# Redesigning a nanobody against a bAvd-like protein

The target is a bacterial bAvd-like domain-containing protein.

Target sequence: MAQSAELPRAVQACHELLLWLIPLLDQFPRARRFTLGERIESGLLEVLEALTEAAYARRKEDTLHRANLRLQAVRHLWRLCHELKVIPVRRYEHGARLLEDLGRQIGGWRKMAGGDIGRPAGP

Starting nanobody, numbered sequentially: QWQLVESGGGLVQAGGSLRLSCTASGFTFSDSMMGWYRQTAGNEREWVAFIFPDGATQYADSVKGRFTISRDNAKNTVYLQMNSLKPEDTAVYYCAAYDEDEDRISWGQGTPVTVSS

The two are predicted to dock like this:
């Protein structure tokens, strides 16, 4: 059975985002690479680690919540990079779309995994 | 107004198969995360499978290798193919969708499945 083909979509999306983003961070001006770039890279690595843990945990809500909080911080840092002219507008827009897509996946997963799943909506 | 209607439940012998369907209306089906849950009397509802908008899937350990969730966006339908059924799979099966606009889960009415030995 192909075990790796069953990875949660959010884990794969985060992995692909890091593959795209890390080389771009290496192109930041030196001062920004070791401040903003480092915080963004570290934050997304923390997201990947938390999402991977959630894929194997029986109770996923706290881990997915942690991933979401870290992702929101990264989204703010990405916007700051654009406002400080570290990245051009088209690169910012593409990264923002990828981060938003990841956020939507984590959000839906959080709700379905930990929301009111034991209480059906009735008439 | 999101509506989800399950069908395909029934009585089946252990080792048999059933295919559940859930037809959705009133929302953008292709953008929604969908799932199947099941519940036995006196217990909390148990997650069975998720399917994400892009088609990626996730399964509870108890059903991996036996159950397959899929979606047909043209028909606004999500399916649960249940193979190698066991008596412990007996439950009412519920379809669910994440309603992003209302930030809540919409549930179907449930379809009962009984697996006899």
């Amino acid at each position: 059975m192909a075990q790796s083909a069953e990875l949660p979509r959010a884990v794969q999306a985060c992995h692909e985002l890091l593959l795209w983003l890390i080389p771009l961070l290496d192109q930041f001006p030196r001062a920004r690479r070791f401040t903003l770039g480092e915080r963004i890279e570290s934050g997304l690595l923390e997201v990947l680690e938390a999402l991977t843990e959630a894929a194997y945990a029986r109770r996923k809500e706290d881990t997915l919540h942690r991933a979401n909080l870290r992702l929101q911080a990264v989204r703010h840092l990405w916007r700051l990079c654009h406002e400080l002219k570290v990245i051009p507008v088209r690169r910012y827009e593409h990264g923002a779309r990828l981060l938003e897509d990841l956020g939507r996946q984590i959000g839906g997963w959080r709700k379905m995994a930990g929301g009111d799943i034991g209480r059906p909506a009735g008439p | 107004q999101w509506q989800l209607v399950e069908s395909g439940g029934g009585l089946v012998q252990a080792g048999g198969s059933l295919r559940l369907s859930c037809t959705a209306s009133g929302f953008t089906f292709s953008d929604s995360m969908m799932g199947w849950y099941r519940q036995t009397a006196g217990n909390e509802r148990e997650w069975v499978a998720f399917i994400f908008p892009d088609g990626a899937t996730q399964y509870a350990d108890s059903v991996k290798g036996r159950f397959t969730i899929s979606r047909d966006n043209a028909k606004n339908t999500v399916y649960l193919q249940m193979n190698s059924l066991k008596p412990e799979d007996t439950a009412v099966y519920y379809c669910a969708a994440y309603d992003e606009d209302e930030d809540r889960i919409s549930w179907g009415q449930g379809t009962p499945v009984t697996v006899s030995s």

Every structure and binding outcome here comes from prediction rather than measurement.

## Variant 1

In CDR3 we have Glu100 to Asp and Arg104 to Thr. Glu100 forms a salt bridge with target Arg104, while the binder's own Arg104 grazes target Lys111. The predicted effect on binding is neutral, so the starting design remains the template. Asp100 keeps the bridge and Thr104 makes no steady contact, suggesting that either acid can reach.

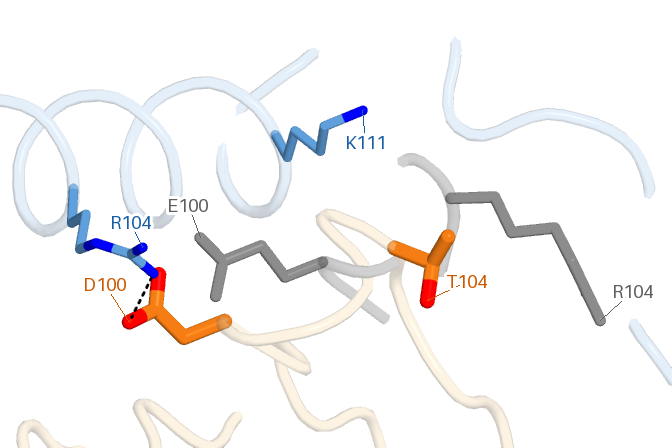
Glu100 to Asp and Arg104 to Thr, old side chains gray and new orange, with target Arg104 and Lys111 in blue. Only one of the repeated predictions is pictured each time, with dashes for its possible hydrogen bonds; the text goes by what most predictions agree on, which may be fewer bonds.

## Variant 2

Met33 to Leu in CDR1 comes with Gln58 to Ile in CDR2. Both old residues rest on target Trp109, and Met33 also meets target Gly108 and Met112. Honestly, this mutant looks like a step backward in the prediction. It has no reliable pose, so I cannot apportion the blame.

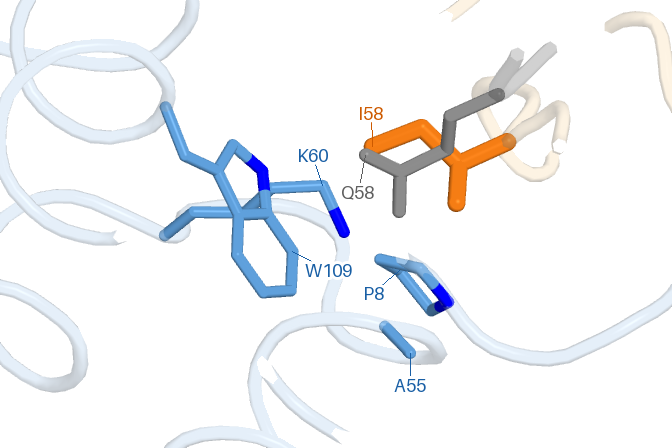
Gln58 to Ile, with target Pro8, Ala55, Lys60 and Trp109.

## Variant 3

Ala56 to Asp and Tyr59 to Lys put charges at two CDR2 positions without steady target contacts. Predicted binding goes down. The nanobody cannot be placed with confidence, and the old contacts offer no explanation.

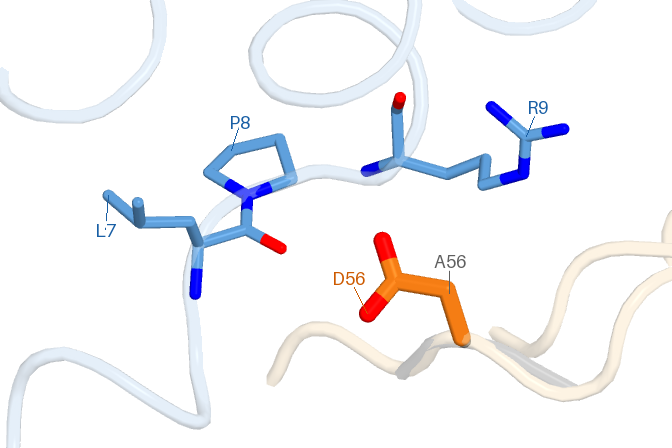
Ala56 to Asp, overlaid on the template's pose, with target Leu7, Pro8 and Arg9.

## Variant 4

The binder changes are Asp103 to Gly and Arg104 to Phe. The Asp103 backbone hydrogen-bonds to target Lys111, which binder Arg104 only brushes. This variant is modelled as a weaker binder than the template. Its placement is uncertain; glycine may loosen CDR3, though the phenylalanine could equally be responsible.

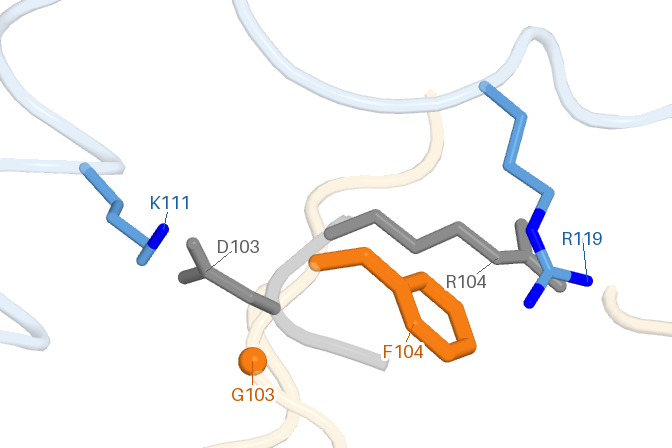
Asp103 to Gly and Arg104 to Phe, with target Lys111 and Arg119.

## Variant 5

Next are Asp54 to Asn in CDR2 and Ile105 to Leu in CDR3. Asp54 scarcely reaches target Arg9, and Ile105 lies against target Lys111 and Met112. In predicted binding, the pair is a large improvement, and it becomes the template.

Asn54 hydrogen-bonds to target Gln12 and the Leu7 backbone, and rests on target Arg9. Leu105 keeps the same partners. An amide can donate hydrogen bonds where a carboxylate cannot, so I suspect Asn54 matters more, although the changes are not separated.

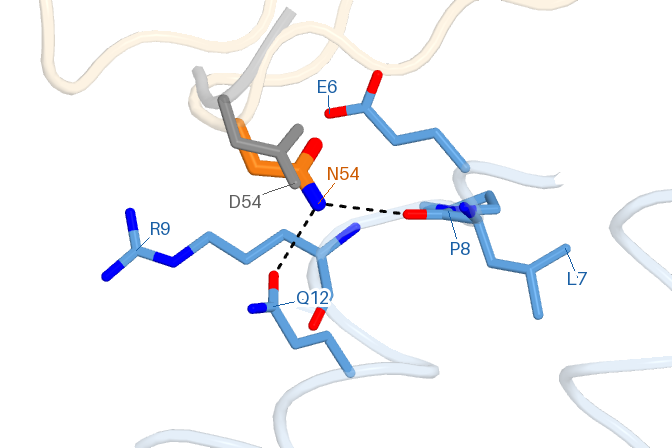
Asp54 to Asn, the old binder overlaid on the new pose, with target Leu7, Arg9 and Gln12.

## Variant 6

Met33 to Tyr and Ala56 to His both add rings. Met33 touches target Trp109 and Met112, and Ala56 now touches target Glu6 and Leu7. The computed call is neutral, and the template stands.

Tyr33 hydrogen-bonds to the backbone of target Gln105, and His56 to that of target Glu6. However, binder Trp47, Gln58 and Tyr98 lose their packing against target Lys60, Ala55 and Met112, respectively, which may cancel the gains.

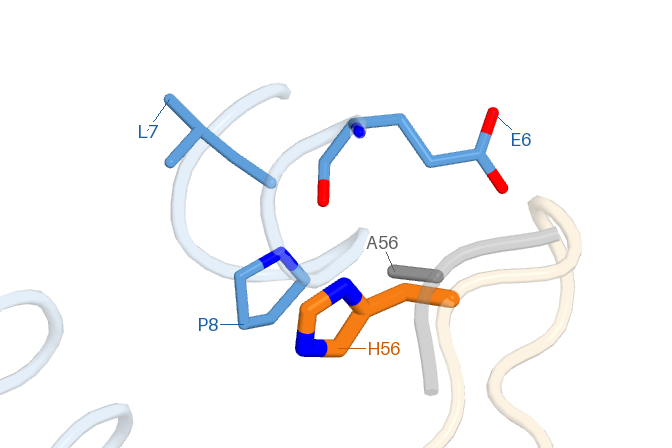
Ala56 to His, with target Glu6, Leu7 and Pro8.

## Variant 7

Here Asp31 to Glu accompanies Leu105 to Val. Asp31 has no lasting target partner, while Leu105 sits on target Lys111 and Met112. The mutant looks like an improvement in the model, and both changes carry forward.

Glu31 remains unengaged and Val105 keeps both partners. Binder Ala96 now meets target Met112, while Trp47 and Gln58 lose their packing on target Lys60 and Ala55. Perhaps the smaller valine lets that methionine settle closer.

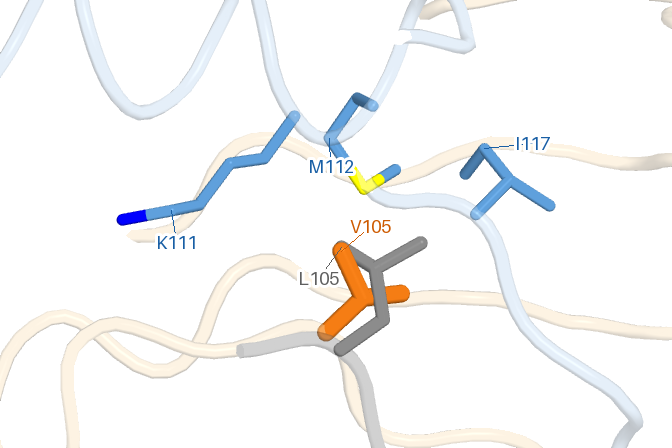
Leu105 to Val, with target Lys111, Met112 and Ile117.

## Variant 8

Met33 to Leu returns, with Gly55 to Asp. Met33 lies on target Trp109 and Met112, and Gly55 skims target Glu6. Predicted binding stays put, as does the template.

Leu33 covers the same residues, Asp55 finds no steady partner, and Asn54 adds a hydrogen bond to the target Arg9 backbone. Leucine seems an adequate hydrophobic substitute here, which casts some suspicion on Ile58 in variant 2.

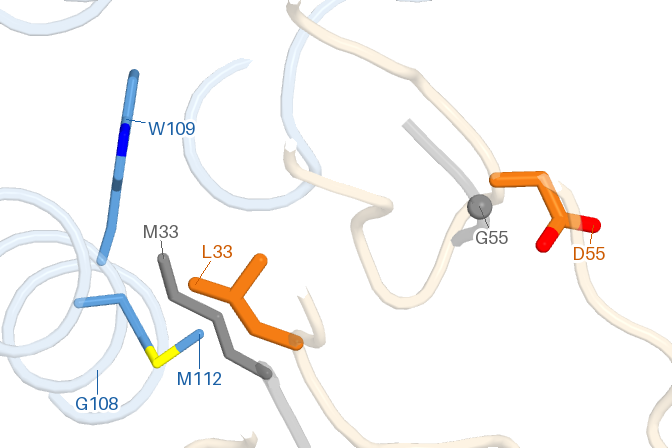
Met33 to Leu and Gly55 to Asp, with target Gly108, Trp109 and Met112.

## Variant 9

This variant combines Phe50 to His, Gly55 to Asp, Tyr98 to Trp and Glu100 to Asp. Phe50 contacts target Met112 and Ala113, and Tyr98 covers target Gly108, Lys111 and Met112. Gly55 and Glu100 only graze target Glu6 and Arg104, respectively. The result is a stronger predicted binder and takes over as template.

His50 retains the packing and adds a hydrogen bond to the target Met112 backbone, which a phenyl ring cannot do. Trp98 keeps the tyrosine's partners, Asp100 forms a salt bridge with target Arg104, and Asp55 stays free. Elsewhere, Asn54 bonds to the target Arg9 backbone, while Asp103 lets go of target Lys111. The new polar contacts plausibly outweigh the losses, but no single change can claim the credit.

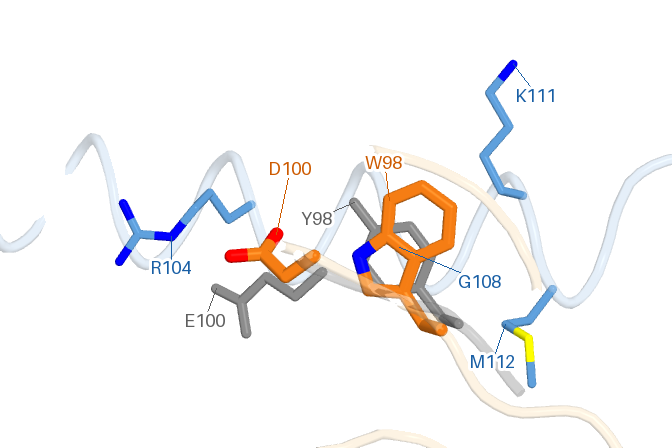
Tyr98 to Trp and Glu100 to Asp, with target Arg104, Gly108, Lys111 and Met112.

## Variant 10

Glu31 to Asp, His50 to Phe, Asn54 to Asp and Asp100 to Glu all restore starting residues. Glu31 is unengaged, but His50 bonds to target Met112, Asn54 to target Leu7, Arg9 and Gln12, and Asp100 to target Arg104. The predicted effect is strongly unfavorable.

No dependable pose emerges. Asp31, Phe50 and Glu100 were all present in variant 5, so losing the Asn54 amide is my leading suspect.

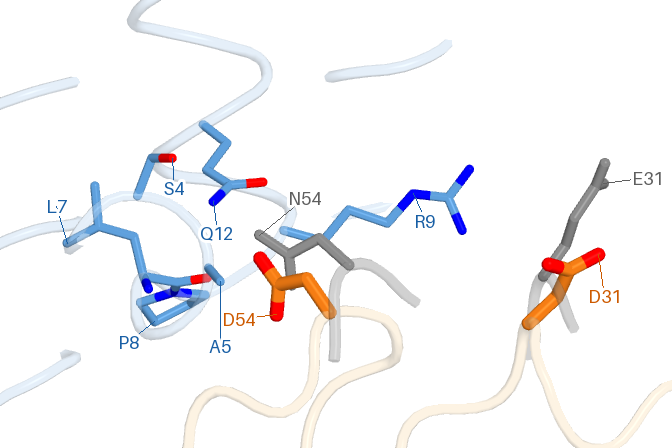
Asn54 to Asp and Glu31 to Asp, with target Leu7, Arg9 and Gln12.

## Variant 11

Phe52 to Ile is paired with Asp100 to Glu. Phe52 lies against target Pro8 and Trp109, and Asp100 pairs with target Arg104. Frankly, the modelled mutant looks like a long step backward, with no convincing placement. Earlier templates tolerated Glu100, so the likelier cause is losing the flat ring that spans two target segments.

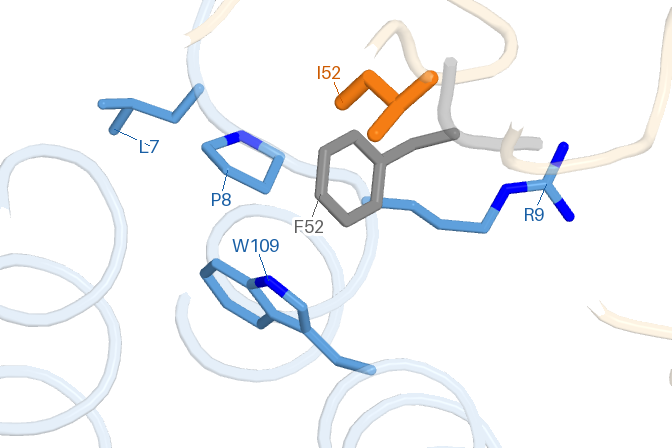
Phe52 to Ile, with target Pro8 and Trp109.

## Variant 12

His50 to Asp and Ala56 to Val both fall in CDR2. His50 engages target Met112 and Ala113, and Ala56 touches target Ala5 and Leu7. Expected binding drops sharply, and the pose is unresolved. A carboxylate probably suits the methionine's nonpolar surroundings poorly, whereas position 56 has already accepted the larger histidine.

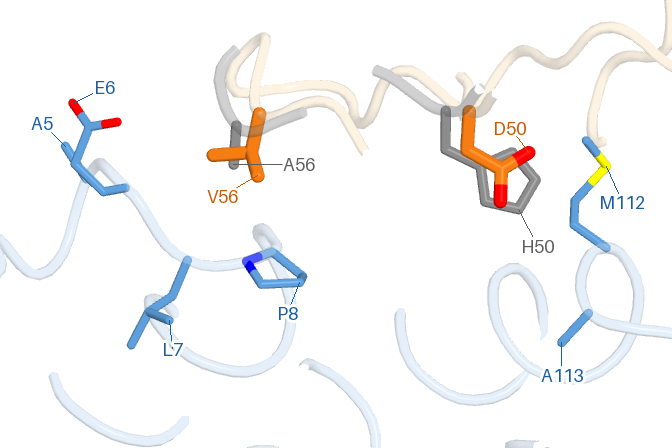
Ala56 to Val and His50 to Asp, with target Ala5, Leu7, Met112 and Ala113.

## Variant 13

Now come Phe52 to Val and Trp98 to Pro. Phe52 contacts target Pro8 and Trp109, while Trp98 covers target Gly108, Lys111 and Met112. This is predicted to be a far weaker binder than the template. Without a trustworthy pose, I can only infer that two broad packing surfaces are missed, and that proline may distort CDR3.

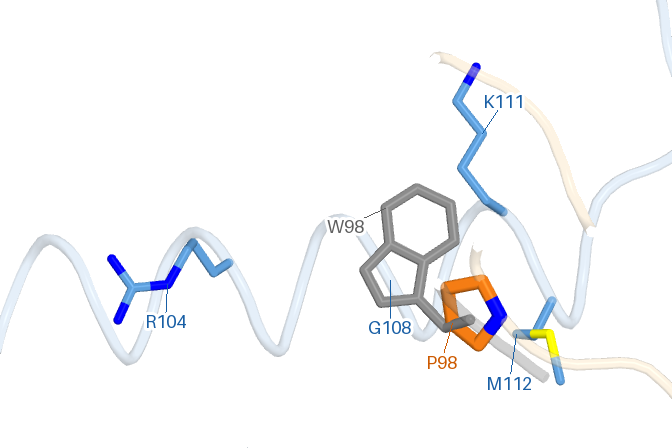
Trp98 to Pro, overlaid on the template's pose, with target Gly108, Lys111 and Met112.

## Variant 14

The changes are Gln58 to Asp and Ala96 to Phe. Gln58 touches target Ala55 and hydrogen-bonds to its backbone; Ala96 just reaches target Met112. In computed binding, this is a large step backward, leaving no clear docking geometry. Aspartate may be unable to replace the amide's bond, and phenylalanine may crowd the methionine.

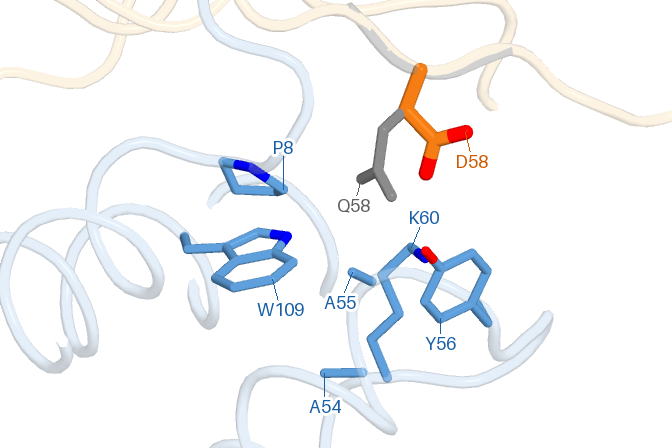
Gln58 to Asp, overlaid on the template's pose, with target Pro8, Ala55 and Trp109.

## Variant 15

Met33 to Tyr, Phe52 to Leu and Ala97 to Trp arrive together. Met33 and Phe52 share target Trp109, and Ala97 lightly touches target Met112. The predicted call is strongly unfavorable, and the complex is poorly defined. Tyr33 was tolerated in variant 6, which points toward the lost ring at 52 or the added bulk at 97.

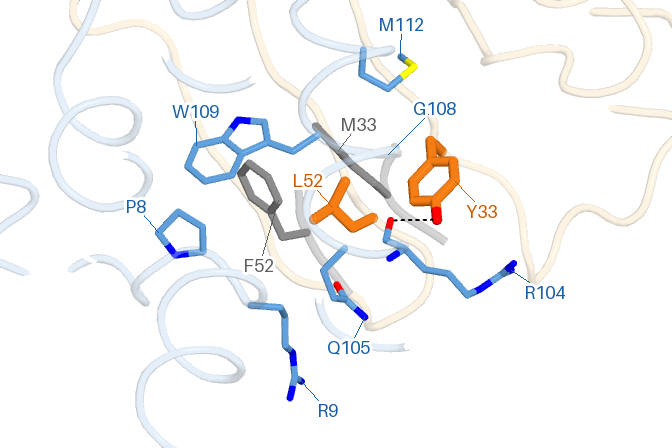
Met33 to Tyr and Phe52 to Leu, with target Pro8, Trp109 and Met112.

## Variant 16

Ala97 to Met and Trp98 to Lys alter neighbors in CDR3. Ala97 brushes target Met112, and Trp98 lies over the target helix at Gly108. In the prediction, this mutant looks like a major setback, with no settled pose. Glycine leaves a flat patch on a helix, which a ring probably covers better than a flexible, charged lysine; Met97 may also interfere.

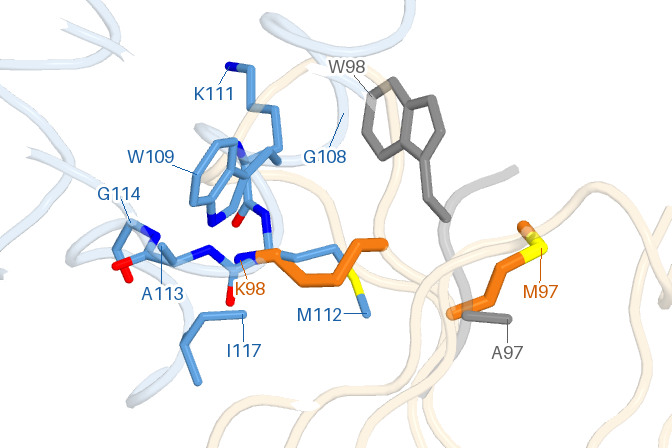
Trp98 to Lys and Ala97 to Met, overlaid on the template's pose, with target Gly108, Lys111 and Met112.

## Variant 17

Here we have Glu31 to Asp, Gln58 to Leu and Asp99 to Asn. Of the old residues, only Gln58 steadily engages the target, at Ala55. Predicted binding goes up, and this becomes the template.

Leu58 gives up the backbone hydrogen bond but nestles among target Pro8, Ala55 and Trp109. Asp31 and Asn99 have no steady partners. Trp98 trades target Lys111 for Arg104, and Asp103 regains a salt bridge to that lysine. Filling a nonpolar patch with leucine is a plausible explanation, though Asn99 could act indirectly through CDR3.

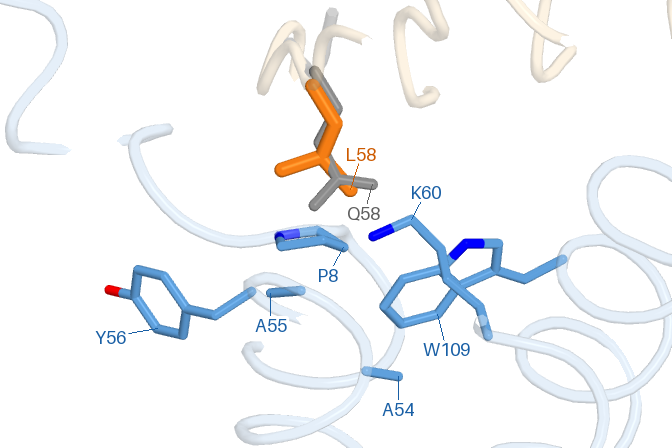
Gln58 to Leu, with target Pro8, Ala55 and Trp109.

## Variant 18

Met33 to Tyr, His50 to Phe, Pro53 to Tyr and Val105 to Phe all introduce aromatic side chains. Pro53 rests on target Arg9, and the other three positions surround target Met112. The variant is modelled as a much weaker binder, with no credible pose. Crowding around the methionine, loss of the His50 hydrogen bond and a reshaped CDR2 could each contribute.

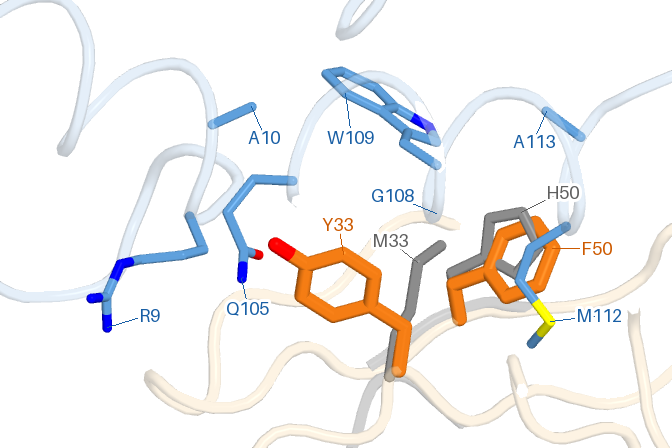
Met33 to Tyr and His50 to Phe, overlaid on the template's pose, with target Trp109, Met112 and Ala113.

## Variant 19

This set is Gly35 to Pro, Ala96 to Lys, Trp98 to Val and Val105 to Thr. All four old residues touch target Met112, Gly35 only faintly. For predicted binding, it is a large step backward. The placement is unreliable, but I would infer that added polarity and a lost ring spoil the methionine's hydrophobic enclosure, while proline may strain the fold.

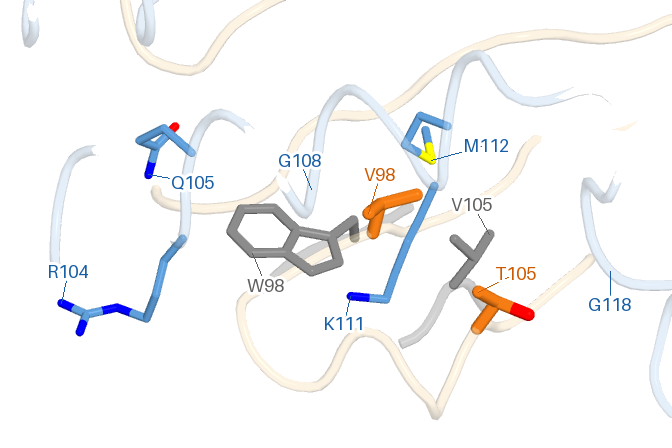
Trp98 to Val and Val105 to Thr, overlaid on the template's pose, with target Gly108, Lys111 and Met112.

## What this target wants

The best design is variant 17, which accumulates the changes carried forward from variants 5, 7 and 9, with position 31 back at Asp. It has a confidently modelled interface and is predicted to bind far better than the start.

Final sequence: QWQLVESGGGLVQAGGSLRLSCTASGFTFSDSMMGWYRQTAGNEREWVAHIFPNDATLYADSVKGRFTISRDNAKNTVYLQMNSLKPEDTAVYYCAAWNDDEDRVSWGQGTPVTVSS

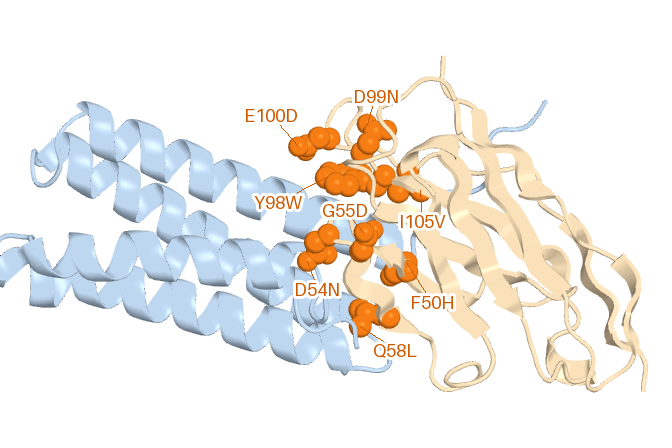
The whole final complex, target pale blue and binder pale orange, with side chains that differ from the start as orange spheres.

The predictions favor a snug, mostly nonpolar enclosure for target Met112: Met at binder position 33 (Leu or Tyr is tolerated), small Ala96 and Val105, a broad ring at 98, and His50, which joins framework Tyr37 in hydrogen-bonding to the methionine's backbone. Alongside, target Pro8 and Trp109 appear to want an aromatic ring at 52 and leucine at 58.

At the edges, the models favor the Asn54 amide against target Leu7, Arg9 and Gln12, and acids at binder positions 61, 100 and 103 facing target Arg58, Arg104 and Lys111. Framework Arg45 and Trp107, never varied, hold the target loop around Pro120.

Although the evidence comes from combined changes, the predictions argue against removing the rings at 52 and 98, placing acids at 50, 54 or 58, and forcing bulk or charge into 96 and 97.